# Mutations in an antibody Fv modelled against MJ0764

The target was the uncharacterized protein MJ0764 of Methanocaldococcus jannaschii.

Target sequence: MIEKVYEFKRDAKTKVVEKLVNTEHVQINHIVLPRGEQMPKHYSNSYVHLIIIKGEMTLTLEDQEPHNYKEGNIVYVPFNVKMLIQNINSDILEFFVVKAPHPKKLNAPEDPIKCE

Starting Fv, with heavy (HC) and light (LC) chains each numbered sequentially: VH: EVQLLESGGGLVQPGGSLRLSCAASGFTFSKRILSWVRQAPGKGLEWVSSIWRSDDDTYYADSVKGRFTISRDNSKNTLYLQMNSLRAEDTAVYYCARFLGQYSTSPDDTDVWGQGTTVTVSS VL: QAVLTQPASLSASPGASASLTCTLRSGINIRLYPVYWYQQKPGSPPQYLLRYFSDDVKQQGSGVPSRFSGSKDASANAGILLISGLQSEDEADYYCMIRLGSSRVFGGGTKLTVL

Predicted starting complex, target first:
Amino acid sequence: MIEKVYEFKRDAKTKVVEKLVNTEHVQINHIVLPRGEQMPKHYSNSYVHLIIIKGEMTLTLEDQEPHNYKEGNIVYVPFNVKMLIQNINSDILEFFVVKAPHPKKLNAPEDPIKCE
Amino acid sequence: EVQLLESGGGLVQPGGSLRLSCAASGFTFSKRILSWVRQAPGKGLEWVSSIWRSDDDTYYADSVKGRFTISRDNSKNTLYLQMNSLRAEDTAVYYCARFLGQYSTSPDDTDVWGQGTTVTVSS
Amino acid sequence: QAVLTQPASLSASPGASASLTCTLRSGINIRLYPVYWYQQKPGSPPQYLLRYFSDDVKQQGSGVPSRFSGSKDASANAGILLISGLQSEDEADYYCMIRLGSSRVFGGGTKLTVL
Repeated sequence: MIEKVYEFKRDAKTKVVEKLVNTEHVQINHIVLPRGEQMPKHYSNSYVHLIIIKGEMTLTLEDQEPHNYKEGNIVYVPFNVKMLIQNINSDILEFFVVKAPHPKKLNAPEDPIKCE
Repeated sequence: EVQLLESGGGLVQPGGSLRLSCAASGFTFSKRILSWVRQAPGKGLEWVSSIWRSDDDTYYADSVKGRFTISRDNSKNTLYLQMNSLRAEDTAVYYCARFLGQYSTSPDDTDVWGQGTTVTVSS
Repeated sequence: QAVLTQPASLSASPGASASLTCTLRSGINIRLYPVYWYQQKPGSPPQYLLRYFSDDVKQQGSGVPSRFSGSKDASANAGILLISGLQSEDEADYYCMIRLGSSRVFGGGTKLTVL
């Protein structure tokens, strides 16, 4: 087949981190964070677009104040930016992480370097 | 006017300890990343440590890891560097710095350095 | 192997231009990193000159003359500090710096002599 289909978990009520697409052109991850959950602090390993499809994301970049973004927004984060993604204000936060180009094209690790 | 002022340098024997301070003014101290950079006599600049917005978010050069501790007191607008197990190679001028954000386009953001404080580690 | 490499010295005549290079180690792409530049005169702390990421994301330090400018040479994997219209007070040490993750890395510095 010419097309390739990737399914993602729907209606999750617990934390989900799915690495859906990993091609030479792009990585796409699907993430679900229940209230009070977060991703580890890390540095972006590519040019990142966060596609928020449910709930409200609390996003902290570098030394900026936290900012809140609701579903229906796409948030751009450039390469090598320290970031923290939290769900403080919603029942479920669901979003996709699009990394283009693939981190290897930037000589970056496939998995982001976590902050200790 | 943004200012950083280091203090606490001096002469200390190998294996000794010293605490440096950096007094900050002219900006919202608690919102900024602060760093220590050192320069040995006749040598180049070497990053030592950075502290992000909290004491738990600290980073160190390999040459000082486990011996130096960076901290901040936001109520006093003061950055600290606790230096333990000092070695001769730690002899340097120590600068406090607030680096411009990597992607900042704000006209109010700039890179700021202090005058430095001298640490001499000698028997 | 050093992460950032700068020539140890450079000489140029008054009124000429000097192009100071800051070469990033192979395997790390300079186009991805903002490059900071500092001037240091003997007995003084470093002074911030400018930061260059791209033509759209750059900053000149306060009071730094416009004859100082930053750029990148992608083919050489290098940041560039250009000083045009050289004056005798431009004689100094020049350092570049980048941030890798939470670490900061300085080049070894270039001593610029104006003859």

All structures, and all effects of mutations on binding, were computed rather than measured.

## The loops around target E62, E65 and N80

Candidate 1 combined HC K31->M with HC W52->R. The lysine had formed a salt bridge with target E65, and the tryptophan had rested against target E62 and K82. The pair rendered the Fv far less potent in predicted binding. No reliable complex emerged, so the cause could not be traced. The starting Fv remained the template, the best design so far.

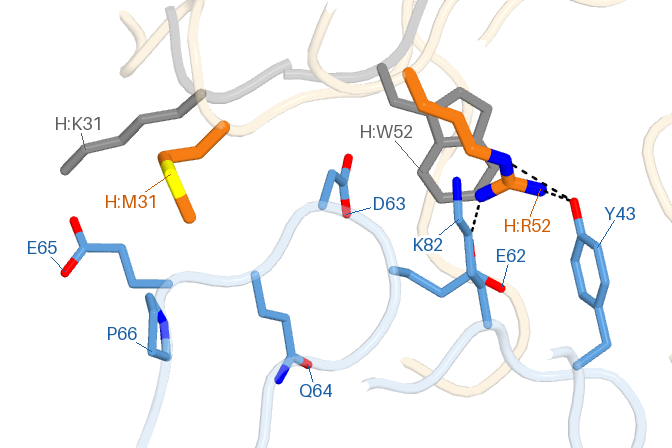
HC W52->R and HC K31->M near target E62, E65 and K82, with old side chains gray, new ones orange and target residues blue. Only one of the repeated predictions is pictured each time, with dashes for its possible hydrogen bonds; only those that persist from model to model count as bonds in the text.

Candidate 2 carried HC K31->Y, HC W52->S, LC G27->T and LC R99->T. Besides the same HC contacts, this involved a backbone hydrogen bond from LC G27 to target N107, and bonds from LC R99 to target E62 and N80. The set was expected to weaken binding greatly. The binding geometry was again uncertain, and no single mutation could be blamed.

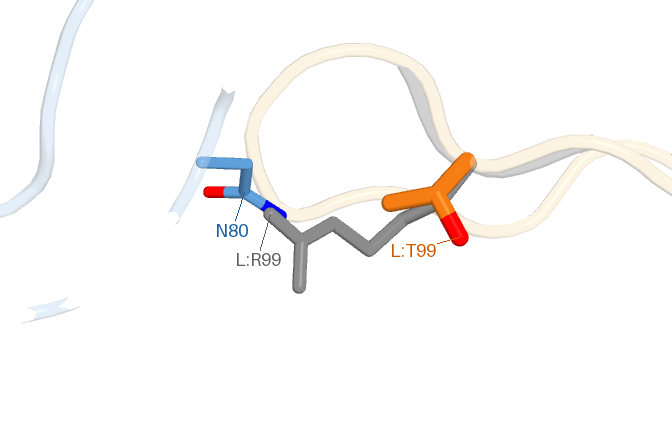
LC R99->T beside target N80, with the old binder superposed on the new pose.

Candidate 3 introduced HC Q102->N and LC R99->Y. Both original residues had hydrogen-bonded to target N80, and the arginine had also paired with target E62. In the model, the variant behaved as a binder equivalent to the template, which was retained. The asparagine preserved its bond and the tyrosine lay against target N80. The Fv shifted, bringing HC W52 against target K41 and T60, which may have offset lost contacts with target E62, D63 and E65.

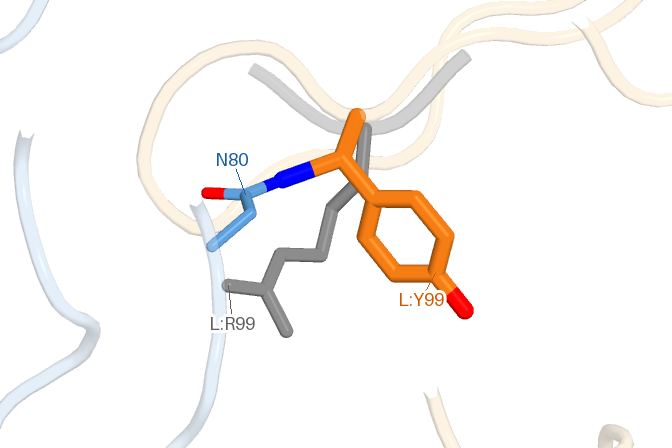
LC R99->Y beside target N80, with the old binder superposed on the new pose.

Candidate 4 altered residues that had made no lasting target contact: HC T105->K, HC T110->K, LC S103->A and LC R104->Y. These mutations lowered predicted potency and were dropped. The Fv could not be placed reliably, and contacts offered no explanation.

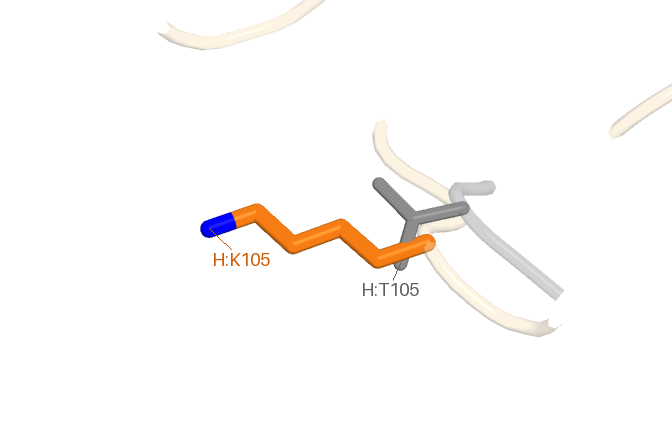
HC T105->K, with no target residue near enough to draw.

Candidate 5 paired HC W52->K with LC Y33->L, replacing the ring against target E62 and K82 and the ring against target F79. This was expected to weaken binding, and the template stood. Although no dependable structure was obtained, lost aromatic packing was a plausible cause.

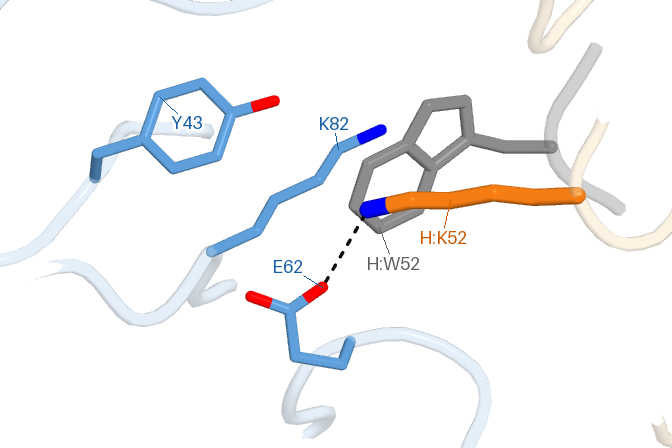
HC W52->K near target Y43, E62 and K82.

Candidate 6 comprised HC K31->N, HC I33->H and HC D57->W. The lysine had engaged target E65, the isoleucine target D63, and the aspartate target K41 and K82. The variant was modelled as a compromised binder and set aside. Its placement was unresolved, though removal of salt bridges may have contributed.

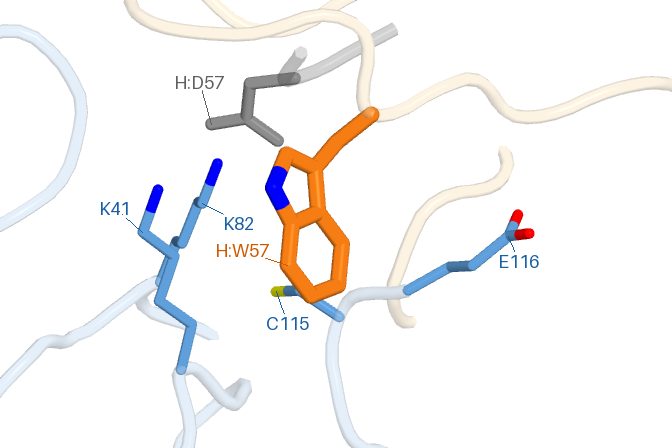
HC D57->W near target K41, K82, C115 and E116.

## CDR-L3 and the contacts with target D63

Candidate 7 carried LC V57->R, LC L100->I and LC G101->K. The valine and leucine had lacked steady contacts, while the glycine had only grazed target Y43 and N80. The mutations rendered the Fv more potent in predicted binding, and it became the template. LC I100 met target P109, and LC K101 lay against target Y43 and D111, its backbone bonded to target N80. HC Y59 gained a hydrogen bond to target K82. Because LC R57 made no persistent contact, fuller CDR-L3 packing was the likelier explanation.

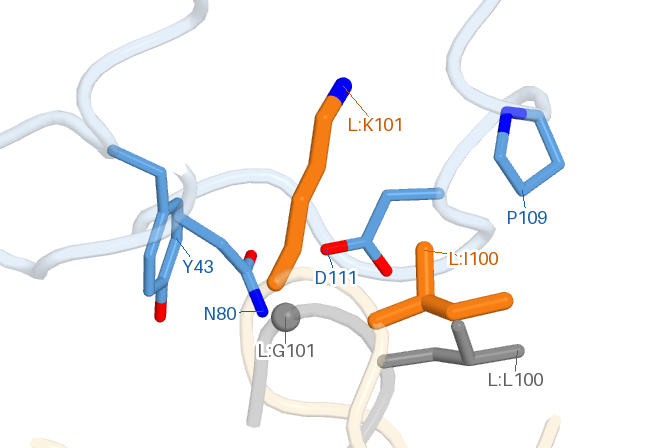
LC G101->K and LC L100->I near target Y43, N80, P109 and D111.

Candidate 8 combined HC W52->Y, HC R53->L, LC K101->V and LC S103->N. The tryptophan had contacted target E62 and K82, and the arginine target D63 and E65. The lysine had covered target Y43 and D111, the latter also brushed by the serine. The set was expected to leave binding as it was and was not adopted. HC Y52 still met target K82 and hydrogen-bonded to target Y43, while HC L53 kept only packing with target D63. Both new LC residues reached target P112, so gains may have balanced the lost salt bridge.

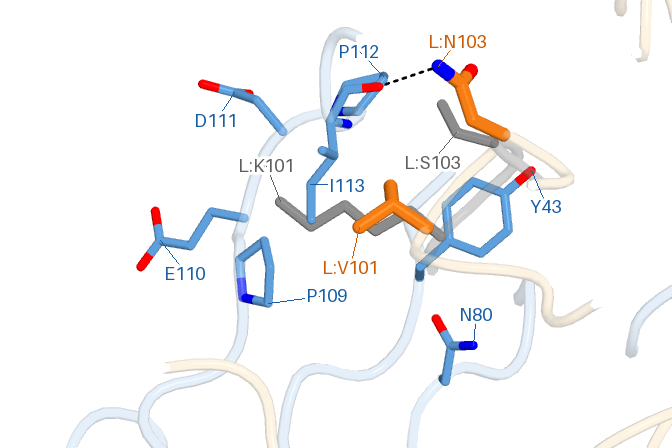
LC K101->V and LC S103->N near target Y43, D111, P112 and I113.

Candidate 9 introduced HC R53->S, LC N29->I and LC D56->S. Only the arginine had held steady contacts, with target D63 and E65. The variant was predicted to bind much like the template, which stayed. HC S53 scarcely reached target D63, but LC I29 met target L106 and HC D55 formed salt bridges with target K41 and K82, possibly in compensation.

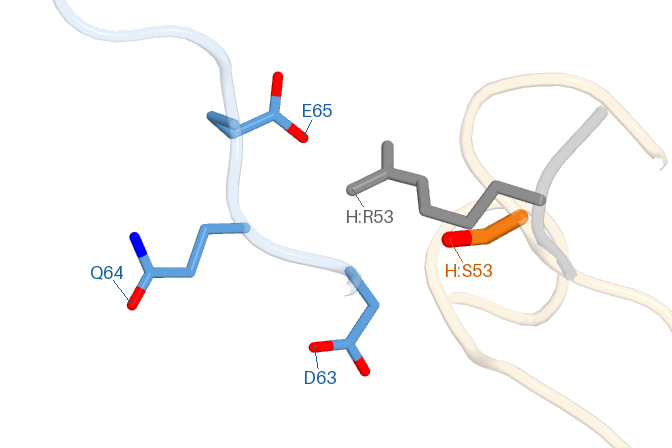
HC R53->S near target D63, Q64 and E65.

Candidate 10 repeated HC R53->S and LC N29->I alongside HC I33->T and LC R104->Y. HC I33 had leaned on target D63, whereas LC R104 had no regular target partner. The combination raised predicted potency and became the template. HC T33 and HC S53 both hydrogen-bonded to target D63, LC I29 again met target L106, and LC Y104 made no steady contact. Small hydroxyl side chains suit a carboxylate, and comparison with candidate 9 suggested a role for the threonine without isolating it.

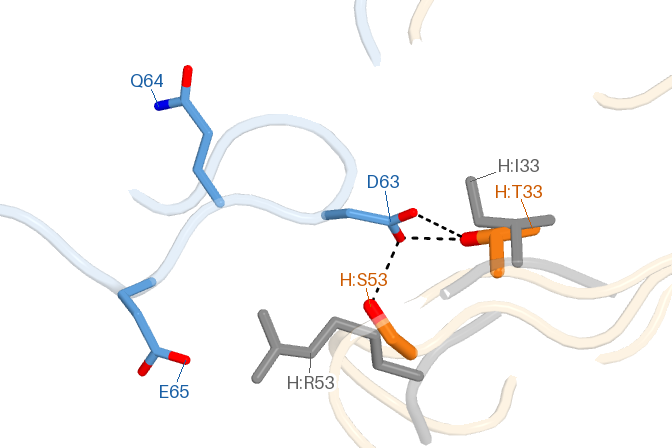
HC R53->S and HC I33->T near target D63, Q64 and E65.

## CDR-H2 and the CDR3 loops

Candidate 11 carried HC S54->N, HC D57->W, LC I100->A and LC S102->M. HC D57 had paired with target K41 and K82, LC S102 had touched target Y43, and the others had made only glancing contacts. The set was expected to weaken binding and was discarded. HC W57 lay against target C115 and E116, and LC M102 against target Y43 and K82. This apparently did not repay the lost salt bridges and reduced CDR-L1 packing on target F79 and L106.

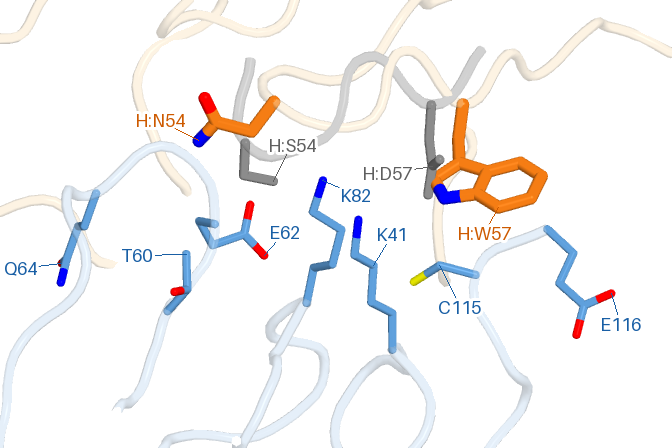
HC D57->W and HC S54->N near target K41, Q64, K82, C115 and E116.

Candidate 12 restored starting residues through HC T33->I, HC S53->R and LC K101->G. The hydroxyl residues had bonded to target D63, and the lysine had packed against target Y43 and I113. The variant behaved computationally as a compromised binder, so the template was kept. HC R53 regained its salt bridge with target E65, but HC I33 offered target D63 only packing, and LC G101 retained only its backbone bond to target N80. These losses fitted the explanations proposed for candidates 7 and 10.

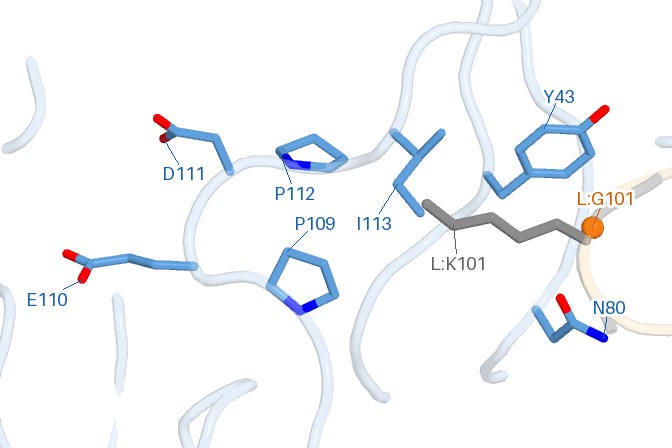
LC K101->G near target Y43, N80 and I113.

Candidate 13 comprised HC R32->H, HC Y103->W and LC G27->R. The arginine had skimmed target D63, and the glycine had bonded to target N107. The tyrosine had rested on target P78 and V81 while hydrogen-bonding to the backbone of target F79. The mutations rendered the Fv less potent in the model and were not kept. HC W103 preserved the packing without the bond, and LC R27 traded its bond for contact with target P109. Either lost bond could have mattered, as could a new approach between the like-charged HC D57 and target E116.

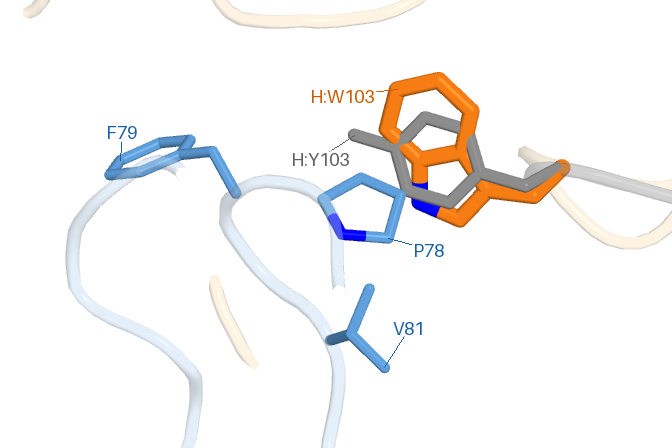
HC Y103->W near target P78, F79 and V81.

Candidate 14 paired HC S53->Y with LC I100->Q. The serine had hydrogen-bonded to target D63, and the isoleucine had lightly touched target N80. The pair was expected to weaken binding, leaving the template unchanged. HC Y53 bonded to target D63 through its backbone and also to target E65, while LC Q100 remained marginal. LC K101 lost contact with target I113, but the contacts did not clearly explain the decline.

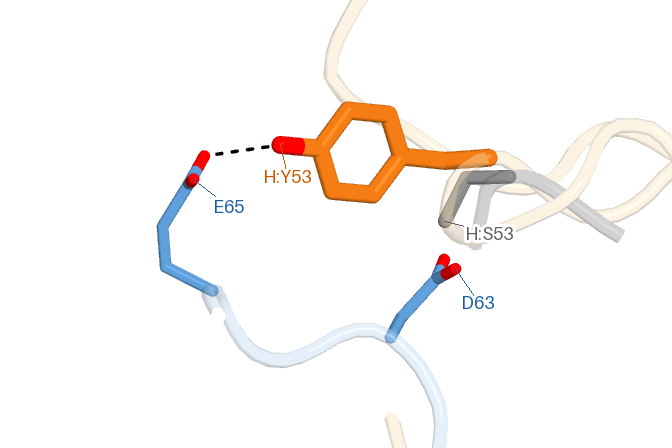
HC S53->Y near target D63 and E65.

Candidate 15 introduced HC D55->W and LC K101->Y. The aspartate had formed salt bridges with target K41 and K82, and the lysine had lain against target Y43 and I113. The variant was predicted to be an improved binder and became the template. HC W55 covered target K41, T60, K82 and L84. LC Y101 spread over target Y43, N80 and P109 through P112, hydrogen-bonding to the backbone of target P109. Broad rings probably suited the prolines and the aliphatic parts of the lysines, although neither mutation was tested alone.

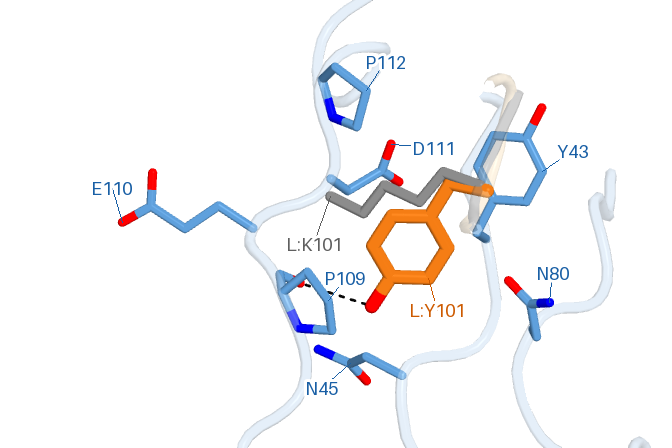
LC K101->Y near target Y43, N80 and P109 through P112.

## The interface as a whole

Candidate 15, which inherited the mutations of candidates 7 and 10, was the best overall. Its predicted binding was far better than that of the starting Fv, and its interface was modelled with moderate confidence.

Final sequence: VH: EVQLLESGGGLVQPGGSLRLSCAASGFTFSKRTLSWVRQAPGKGLEWVSSIWSSWDDTYYADSVKGRFTISRDNSKNTLYLQMNSLRAEDTAVYYCARFLGQYSTSPDDTDVWGQGTTVTVSS VL: QAVLTQPASLSASPGASASLTCTLRSGIIIRLYPVYWYQQKPGSPPQYLLRYFSDDRKQQGSGVPSRFSGSKDASANAGILLISGLQSEDEADYYCMIRIYSSYVFGGGTKLTVL

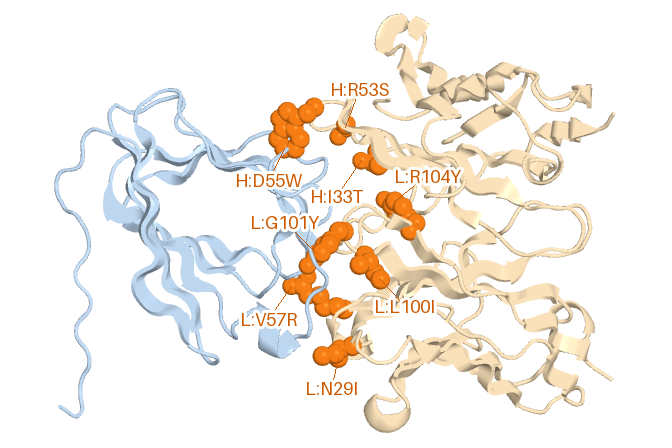
The final complex, with the target pale blue, the Fv pale orange and side chains differing from the start shown as orange spheres.

Because mutations always came in groups, preferences at single positions remained inferences. The predictions favored small hydroxyl residues together at HC 33 and HC 53, facing target D63. Around target K41 and K82, they favored aromatics at HC 52 and HC 55 beside an aspartate at HC 57. They also favored tyrosine at LC 101, against target Y43 and the P109 loop, with isoleucine at LC 100. The best design retained hydrophobic packing by LC I29, LC L32 and LC Y33 around target F79 and L106, the hydrogen bond from HC Y103 to target F79, and the salt bridge from HC K31 to target E65.

The predictions disfavored combinations that replaced HC K31, removed the ring at HC 52, placed tryptophan at HC 57 or HC 103, put tyrosine at HC 53, or returned LC 101 to glycine. Added bulk appeared most useful where it broadened packing while neighboring residues maintained the polar contacts.